Target, an NTP transferase domain-containing protein from Bacillaceae: MNIVIPMAGKGNRFKEKGIYTPKPLIDVAGKPMFYWALDSLKGQVPLEKMIFVCLKDDIEKYPLEEAIFTYSRKAKLMVIDSVTSGQAETVQLASPMMKVKEPLIIFNCDTYLRSSIGTTISKATSEMDGIISIFKSNDPGLSYVKLNQDKFVDQVVEKEVISSYATTGLYHFNSAKLFMNAIEEATLLNEKSKGEYFVGPLYNILIKKGYRFTVDYAKQCIPLGTPQQLNTFLNSVDS

Starting minibinder: EIKKKIKKLKKKFKKKLKKFGGDDDDAFELFDIVLFKLAKVNFRHVFRGDDDDEDDEYYNEIFEFVNELRKLL

Co-folded model of the target and the binder:
């Protein structure tokens, strides 16, 4: 199982509010934000050898490397000096550290999630090529999934509300090779969404090729990645 | 001239990677785009595990190839 945590974003929403701490290290009720994200996977998938992709400035100026290895002693860390053209490209840069025939999980660093992803993976049939974690939302900042009549994924669109089901940011491919093929094709076709390579739209490339994806309904999805989302969560915990 | 040197370097690298169980030549072609991207950004990798893992040997070969490629670009 390959598990990749892309943490190489600029964090502009927090910087615009005068918070220069890297988003993964922002304190959330006594622990780093990205620990809440990793706790979402704990007990569902093996977390011993997670792959983290981080910015050089965040590693050099803040205790991010120490926080990573404190959580996961056997973590693998890739440090890059510049931002990428989106989360999917950030994950792509880690592909030489992946086992290409093994499954791939991608999860962001800014979401607390209660899902059944481990059970859904274990019950998956040989006809399924991956799983998208979803929850009900109408937030236009999220990625959205449309299902067909057989409950397979029909379409994924970034930052456009095409259904009542948003992705949680937890993405599963039955092999890393599927993801690598999809992002390579998106790059050759220059198919960006809102100027970036997001993971969600890559499923459309694979669906066109006849691959099938199912969904996992999350019990709870708490985004933490903006000041408003963080404040909403913190206020709810205090009450 | 640079293209010729890059082609030689790729051939040498493919040969080295086959000893790590590369049973799918298509996997090496998938890496081409990524390895060029890595050569254009400064990167380093960090491991803290003390196990004598064959994966560490593999990652060192990837790193060596990217550094050689960076010298040509």
């Amino acid at each position: 199982m390959n598990i990749v945590i892309p943490m190489a974003g600029k964090g502009n929403r927090f910087k615009e509010k005068g918070i220069y701490t890297p988003k993964p290290l922002i304190d959330v009720a006594g622990k780093p934000m990205f620990y809440w994200a990793l706790d979402s996977l704990k007990g569902q998938v093996p977390l011993e050898k997670m792959i983290f992709v981080c910015l050089k400035d965040d590693i050099e100026k803040y205790p991010l490397e120490e926080a990573i290895f404190t959580y996961s002693r056997k973590a693998k860390l890739m440090v890059i000096d510049s931002v990428t053209s989106g989360q999917a490209e950030t994950v792509q840069l880690a592909s030489p550290m992946m086992k290409v025939k093994e499954p791939l999980i991608i999860f962001n660093c800014d979401t607390y999630l209660r899902s059944s992803i481990g059970t859904t993976i274990s019950k998956a049939t040989s006809e399924m090529d991956g799983i998208i974690s979803i929850f009900k939302s109408n937030d236009p900042g999220l990625s959205y999934v449309k299902l067909n009549q057989d409950k397979f994924v029909d379409q994924v669109v970034e930052k456009e509300v095409i259904s009542s089901y948003a992705t949680t940011g937890l993405y599963h491919f039955n092999s890393a090779k599927l993801f690598m093929n999809a992002i390579e094709e998106a790059t050759l076709l220059n198919e960006k969404s809102k100027g970036e390579y997001f993971v969600g739209p890559l499923y459309n490339i694979l669906i066109k090729k006849g691959y099938r994806f199912t969904v996992d309904y999350a019990k709870q999805c708490i985004p933490l990645g903006t000041p408003q989302q963080l404040n909403t969560f913190l206020n709810s915990v205090d009450s | 001239e640079i293209k010729k040197k890059i082609k030689k370097l790729k051939k040498k690298f493919k040969k080295k990677l086959k000893k790590f169980g590369g049973d799918d030549d298509d996997a090496f072609e998938l890496f081409d785009i990524v390895l060029f991207k890595l050569a254009k950004v400064n990167f380093r990798h960090v491991f803290r595990g003390d196990d004598d893992d064959e994966d560490d040997e593999y990652y060192n070969e990837i790193f060596e190839f990217v550094n050689e490629l960076r010298k040509l670009l």

The site combined an exposed strand of the target, K76 to I80, with a largely nonpolar patch around L93, P96, V100 and M180, bordered by charged residues. The binder's strand paired with the target's through backbone hydrogen bonds, its second helix lay across the patch, and its third helix reached target K76, P96 and M97. All structures and binding effects described here came from computation, not experiment. Substitutions always refer to the binder, and each round was compared with the baseline, the best design up to that point.

Round 1 introduced G21A/N42K, and predicted binding was stronger. A21 grazed target V100, where glycine had made no steady contact. K42 kept the backbone hydrogen bonds to target D81 but lost the asparagine's additional hydrogen bond. These small contact changes did not explain the gain. Both substitutions entered the baseline.

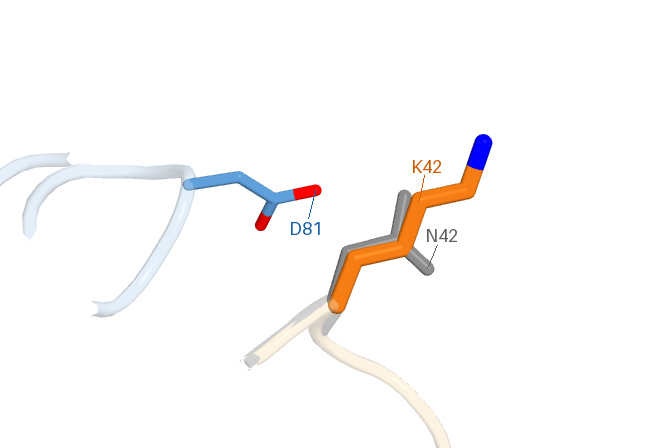
N42K beside target D81, with the old side chain in gray, the new one in orange and target residues in blue. Each close-up shows one of several predicted models, with close polar atoms joined by dashes; a bond that most other predictions lack is treated as absent in the text.

With R48Y/D56S in round 2, predicted binding was weaker. Binder R48 had formed a salt bridge with target E65 and rested against F69, whereas tyrosine only brushed A75. S56 gave up the aspartate's salt bridge to target K76. Removing these charge pairs may have been the cost, and the baseline stayed.

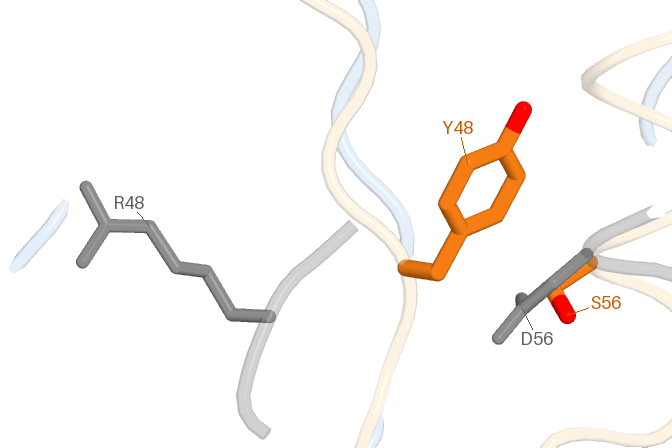
R48Y/D56S, with the old binder laid onto the new pose and no target residue close enough to draw.

F20Y/H45M/D56N, in round 3, strengthened predicted binding. H45 had scarcely reached target L77, but the flexible, nonpolar methionine settled against target M78 and M97, a plausible source of the gain. Y20 lost the phenylalanine's contact with target K99, and N56 lost the bridge to K76, so that bridge was evidently dispensable here. All three were carried forward.

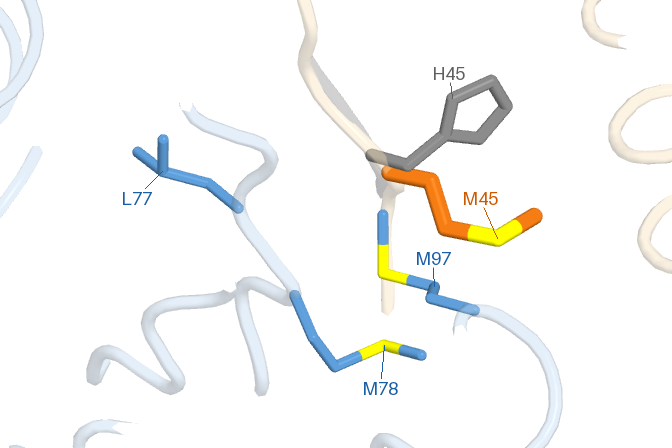
H45M with target L77, M78 and M97.

Round 4 tried L30G/R44M/V46A and gave weaker predicted binding. Glycine removed the leucine's packing against target V100, K177 and M180, and it also tends to destabilize helices. M44 and A46 preserved the strand's backbone hydrogen bonds but lost side-chain contact with target V79 and F69, respectively. Strand pairing alone seemed unable to make up for lost packing, and the variant was dropped.

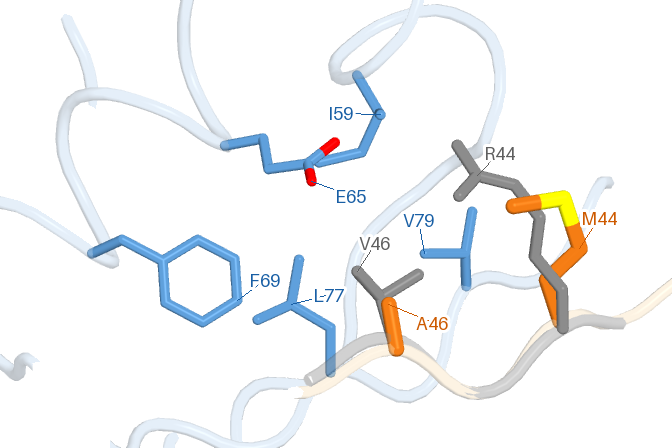
V46A and R44M with target I59, E65, F69, L77 and V79.

D24N/L38F/V46A followed in round 5, where predicted binding was much weaker. Neutral N24 lost the salt bridge to target K101, while F38 touched target M78 and L93 just as leucine had. This time A46 lost both the F69 contact and the backbone hydrogen bond to target L77, suggesting a loosened strand pairing. None was kept.

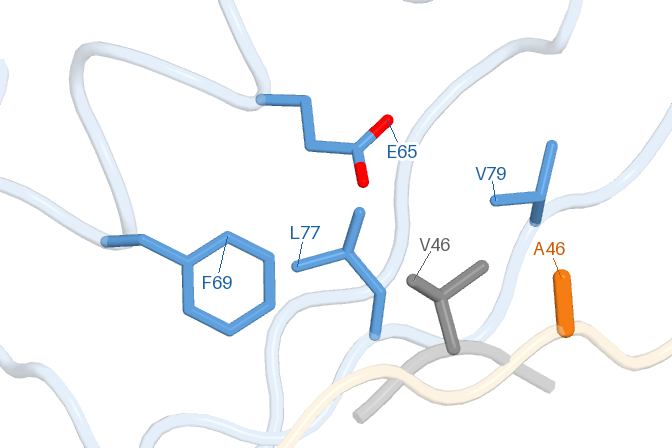
V46A with target E65, F69, L77 and V79.

In round 6, L38V/R44K/V46L left predicted binding essentially unchanged. V38 and K44 retained their predecessors' target partners. L46 held the backbone bond to target L77 and traded F69 for packing on E65, L77 and V79. These conservative replacements appeared tolerable together, but the baseline did not move.

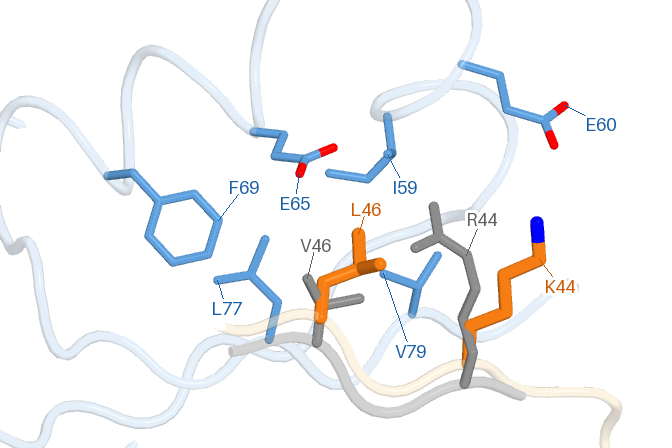
V46L and R44K with target I59, E60, E65, F69, L77 and V79.

For I33K/V34I/K42N in round 7, predicted binding was stronger. I33 had placed a hydrocarbon against the acidic target E184, and lysine turned that contact into a salt bridge, a better chemical match. I34 covered target Q92, L93 and P96 as valine had, and the restored N42 regained its hydrogen bond to D81. Elsewhere, binder Y20 now lay along target M97, M98 and K99. No single change could be credited, and the set became the new baseline.

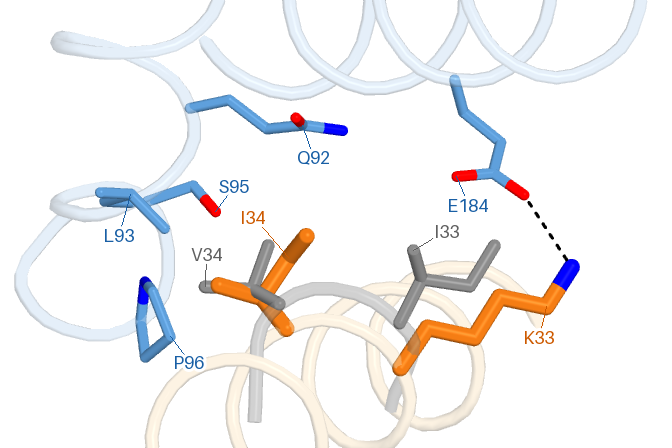
V34I and I33K with target Q92, L93, S95, P96 and E184.

Round 8 made Y20R/F31N, and predicted binding became far weaker. Y20 had packed along target M97 to K99 and made a backbone hydrogen bond with V100, but arginine found no steady partner. F31 had covered target S95, P96, V100 and M180, while the small, polar asparagine only skimmed E184. Stripping aromatic rings from this nonpolar surface probably caused the loss. The baseline stood.

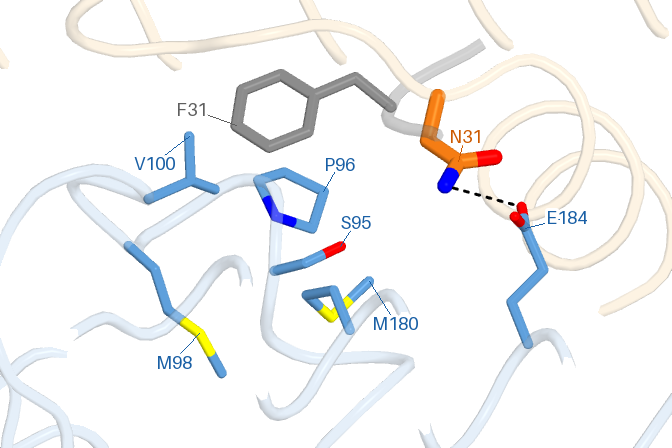
F31N with target S95, P96, M98, V100, M180 and E184.

D26E/A27V/D55E, tested in round 9, gave much weaker predicted binding, with no reliable placement of the binder. In the baseline, D26 and D55 had formed salt bridges with target K177 and K49, and A27 had sat against V100. Each replacement added just a little bulk, but the uncertain structure could not show which mattered. All were discarded.

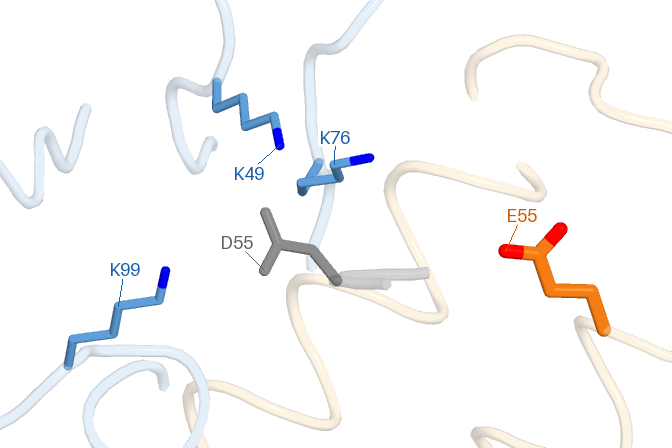
D55E laid onto the earlier design's pose, with target K49, K76 and K99.

Round 10 paired A27V/Y59F and weakened predicted binding. V27 still touched target V100. F59 still packed on target K76 and M97 but lacked the hydroxyl that had bonded to the M97 backbone. Binder Y20 also lost its hold on target M97, M98 and V100. Either the missing hydroxyl or crowding by valine could have been responsible, and neither change was retained.

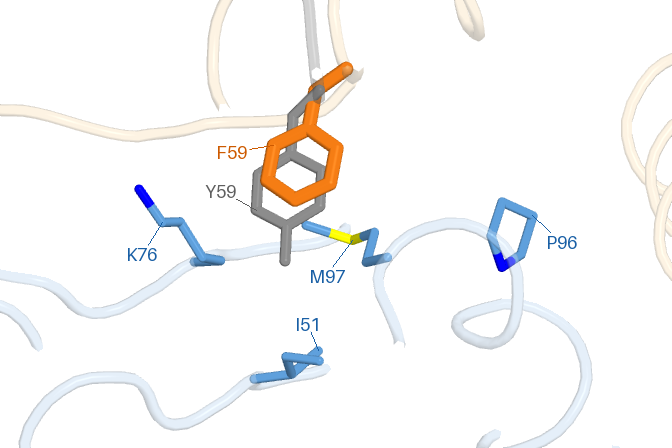
Y59F with target I51, K76, P96 and M97.

After A21D/L35T/R48E in round 11, predicted binding was far weaker and the binder's position could not be modelled with confidence. Previously, A21 had grazed target V100, L35 had packed on P96, and R48 had bridged to E66 while lying on F69. Polar groups near the nonpolar patch and a negative charge near target glutamates were plausible liabilities, though unconfirmed. The baseline remained.

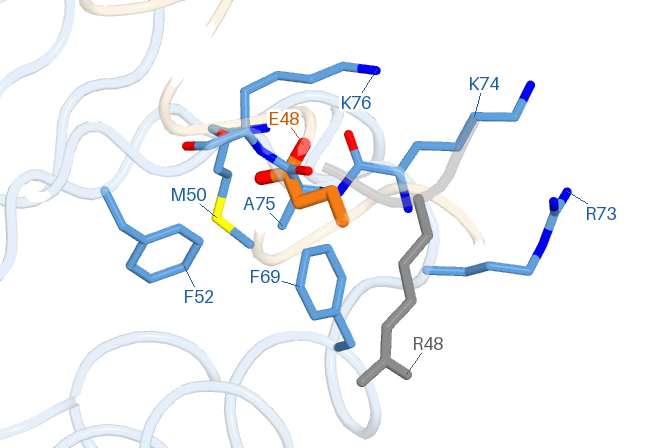
R48E laid onto the earlier design's pose, with target M50, F52, F69 and R73 to K76.

Round 12 combined D26Y/D55E, for much weaker predicted binding. Y26 exchanged the salt bridge to target K177 for packing on K177 and V100. E55 kept the bridge to target K49 and added one to K76. Meanwhile, binder Y20 came away from target M97 to K99, so the new contacts apparently did not repay those lost. The pair was set aside.

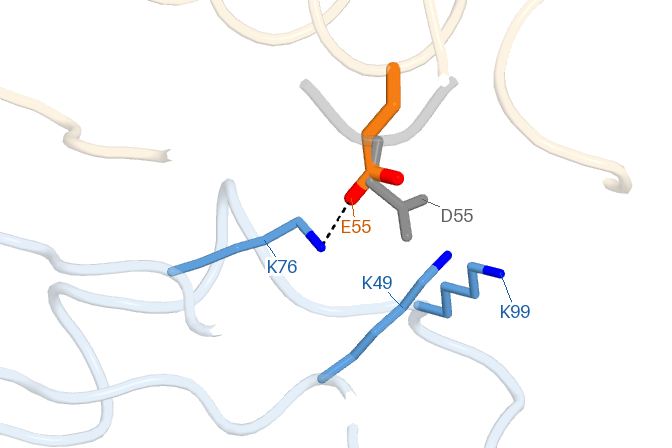
D55E with target K49, K76 and K99.

I34W/F43V/R48F made predicted binding far weaker in round 13. Bulky W34 left target L93 and P96 and lay against Q92 and E184, as though it did not fit the isoleucine's place. V43 kept target M78 but lost I80. F48 spread over target E65, I68, F69, A75 and L77 while giving up the E66 salt bridge. That broad new contact did not rescue the variant, which was dropped.

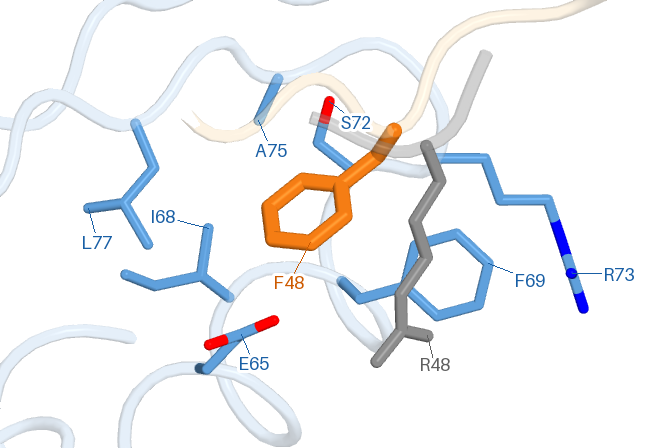
R48F with target E65, I68, F69, S72, R73, A75 and L77.

In round 14, K19S/L35F/N56Q produced weaker predicted binding. S19 removed a positive charge near target K99, ordinarily a helpful change, and F35 met target P96 as leucine had. Q56 lost the hydrogen bond that N56 by then made to target K76. The contacts offered only a partial explanation, and the baseline held.

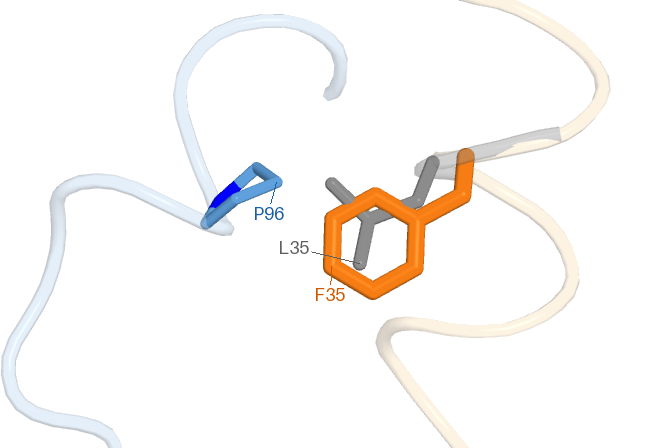
L35F with target P96.

Round 15 brought F43I/R44F, and predicted binding again came out weaker. F44 kept its backbone bond to target V79 and added packing on V79 and target K56. I43, like valine before it, reached target M78 but not I80, suggesting that the phenylalanine ring was better at spanning both. Binder Y20 also lost its packing. Neither substitution went forward.

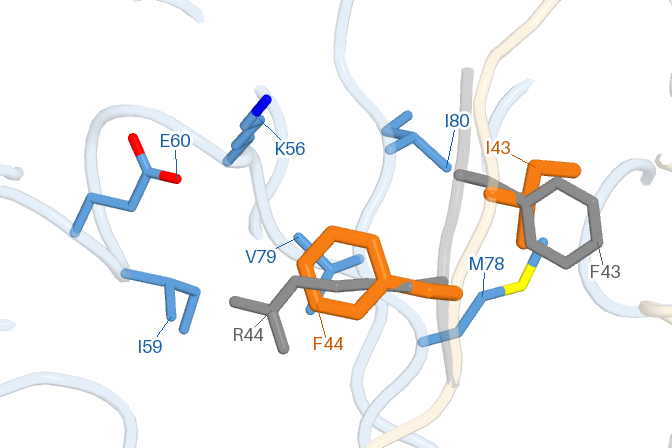
R44F and F43I with target K56, I59, E60, M78, V79 and I80.

With F43R/M45I/R48Y in round 16, predicted binding was much weaker. R43 touched target I80 but lost M78, and it brought a charge to a nonpolar spot. I45 contacted target M78 and M97. Y48 stayed on target F69 but replaced the E66 salt bridge with a hydrogen bond to E65. The changes at 43 and 48 seemed the likelier costs, and the baseline was kept.

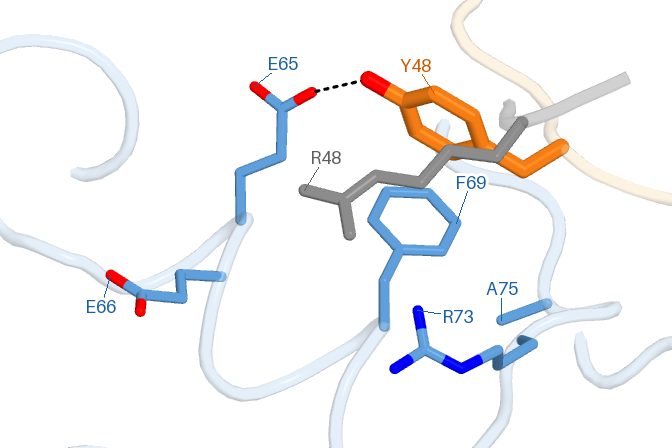
R48Y with target E65, E66, F69, R73 and A75.

R48G/D55G/I62R, in round 17, left predicted binding far weaker. G48 gained a backbone hydrogen bond to target A75 but lost E66 and F69, and G55 lost the bridge to target K49. R62 stayed against target P96 and also bonded to its backbone. The binder shifted on the target, perhaps because the glycines removed anchoring side chains and added flexibility. The variant was not adopted.

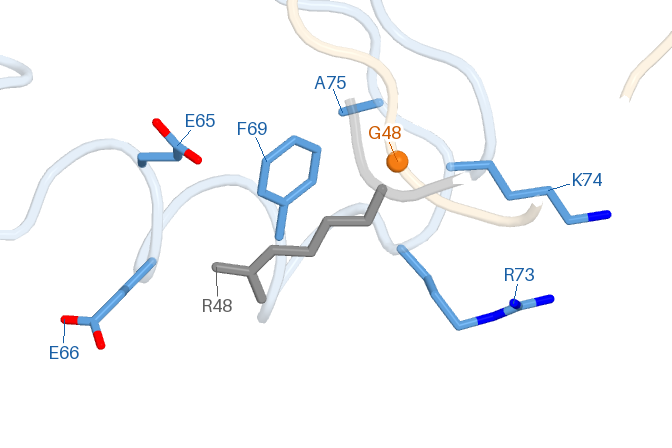
R48G with target E65, E66, F69, R73, K74 and A75.

Round 18 tested D24Y/V46W/D50A, giving much weaker predicted binding and no trustworthy bound structure. D24 had formed a salt bridge with target K177, V46 had fitted among target E65, F69 and L77, and D50 had lacked a steady partner. Tryptophan may have been too large for the valine's place, but that remained conjecture. The baseline was unchanged.

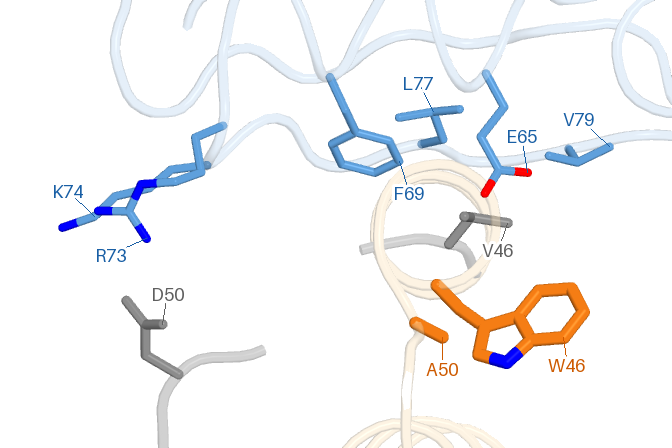
V46W and D50A laid onto the earlier design's pose, with target E65, F69, R73, K74, L77 and V79.

The best design overall was the round 7 baseline, which differed from the start by F20Y/G21A/I33K/V34I/H45M/D56N. Its predicted binding was far stronger than the starting design's, and its interface was modelled with confidence.

Final minibinder: EIKKKIKKLKKKFKKKLKKYAGDDDDAFELFDKILFKLAKVNFRMVFRGDDDDEDNEYYNEIFEFVNELRKLL

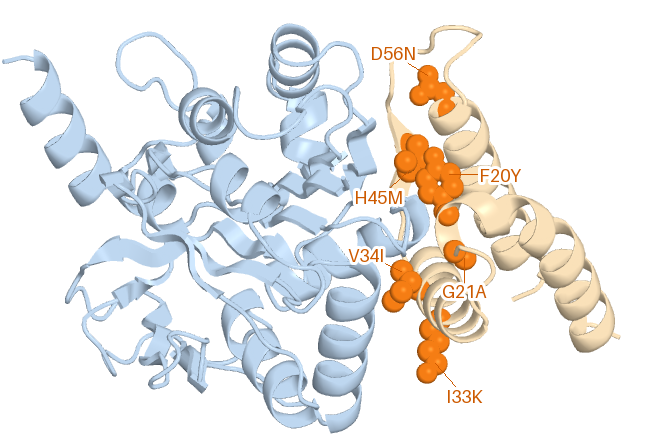
The whole final complex, with the target in pale blue, the binder in pale orange and side chains that differ from the start as orange spheres.

Because substitutions came in groups, preferences at single positions remained inferences. The predictions favored a binder strand paired with target L77 to D81, with phenylalanine at binder position 43 spanning target M78 and I80, methionine at 45 against M97, and a medium aliphatic side chain at 46. Over the nonpolar patch they favored binder F31, aliphatic residues at 30, 34, 35, 38 and 62, and a small alanine at 27. Binder Y20 lay along target M97 to V100, a contact that many variants with weaker predicted binding lost, and Y59 offered its hydroxyl to the M97 backbone.

Around the rim, the predictions favored complementary charges: binder K33, K37 and R48 facing target E184, E89 and E66, and binder aspartates facing target K177, K49 and K76. Every variant that replaced R48 had weaker predicted binding. The changes to avoid, on this evidence, were glycine or polar residues in place of the main packing side chains, alanine at 46, tryptophan at 34 or 46, and aromatic rings in place of salt-bridging residues on the rim.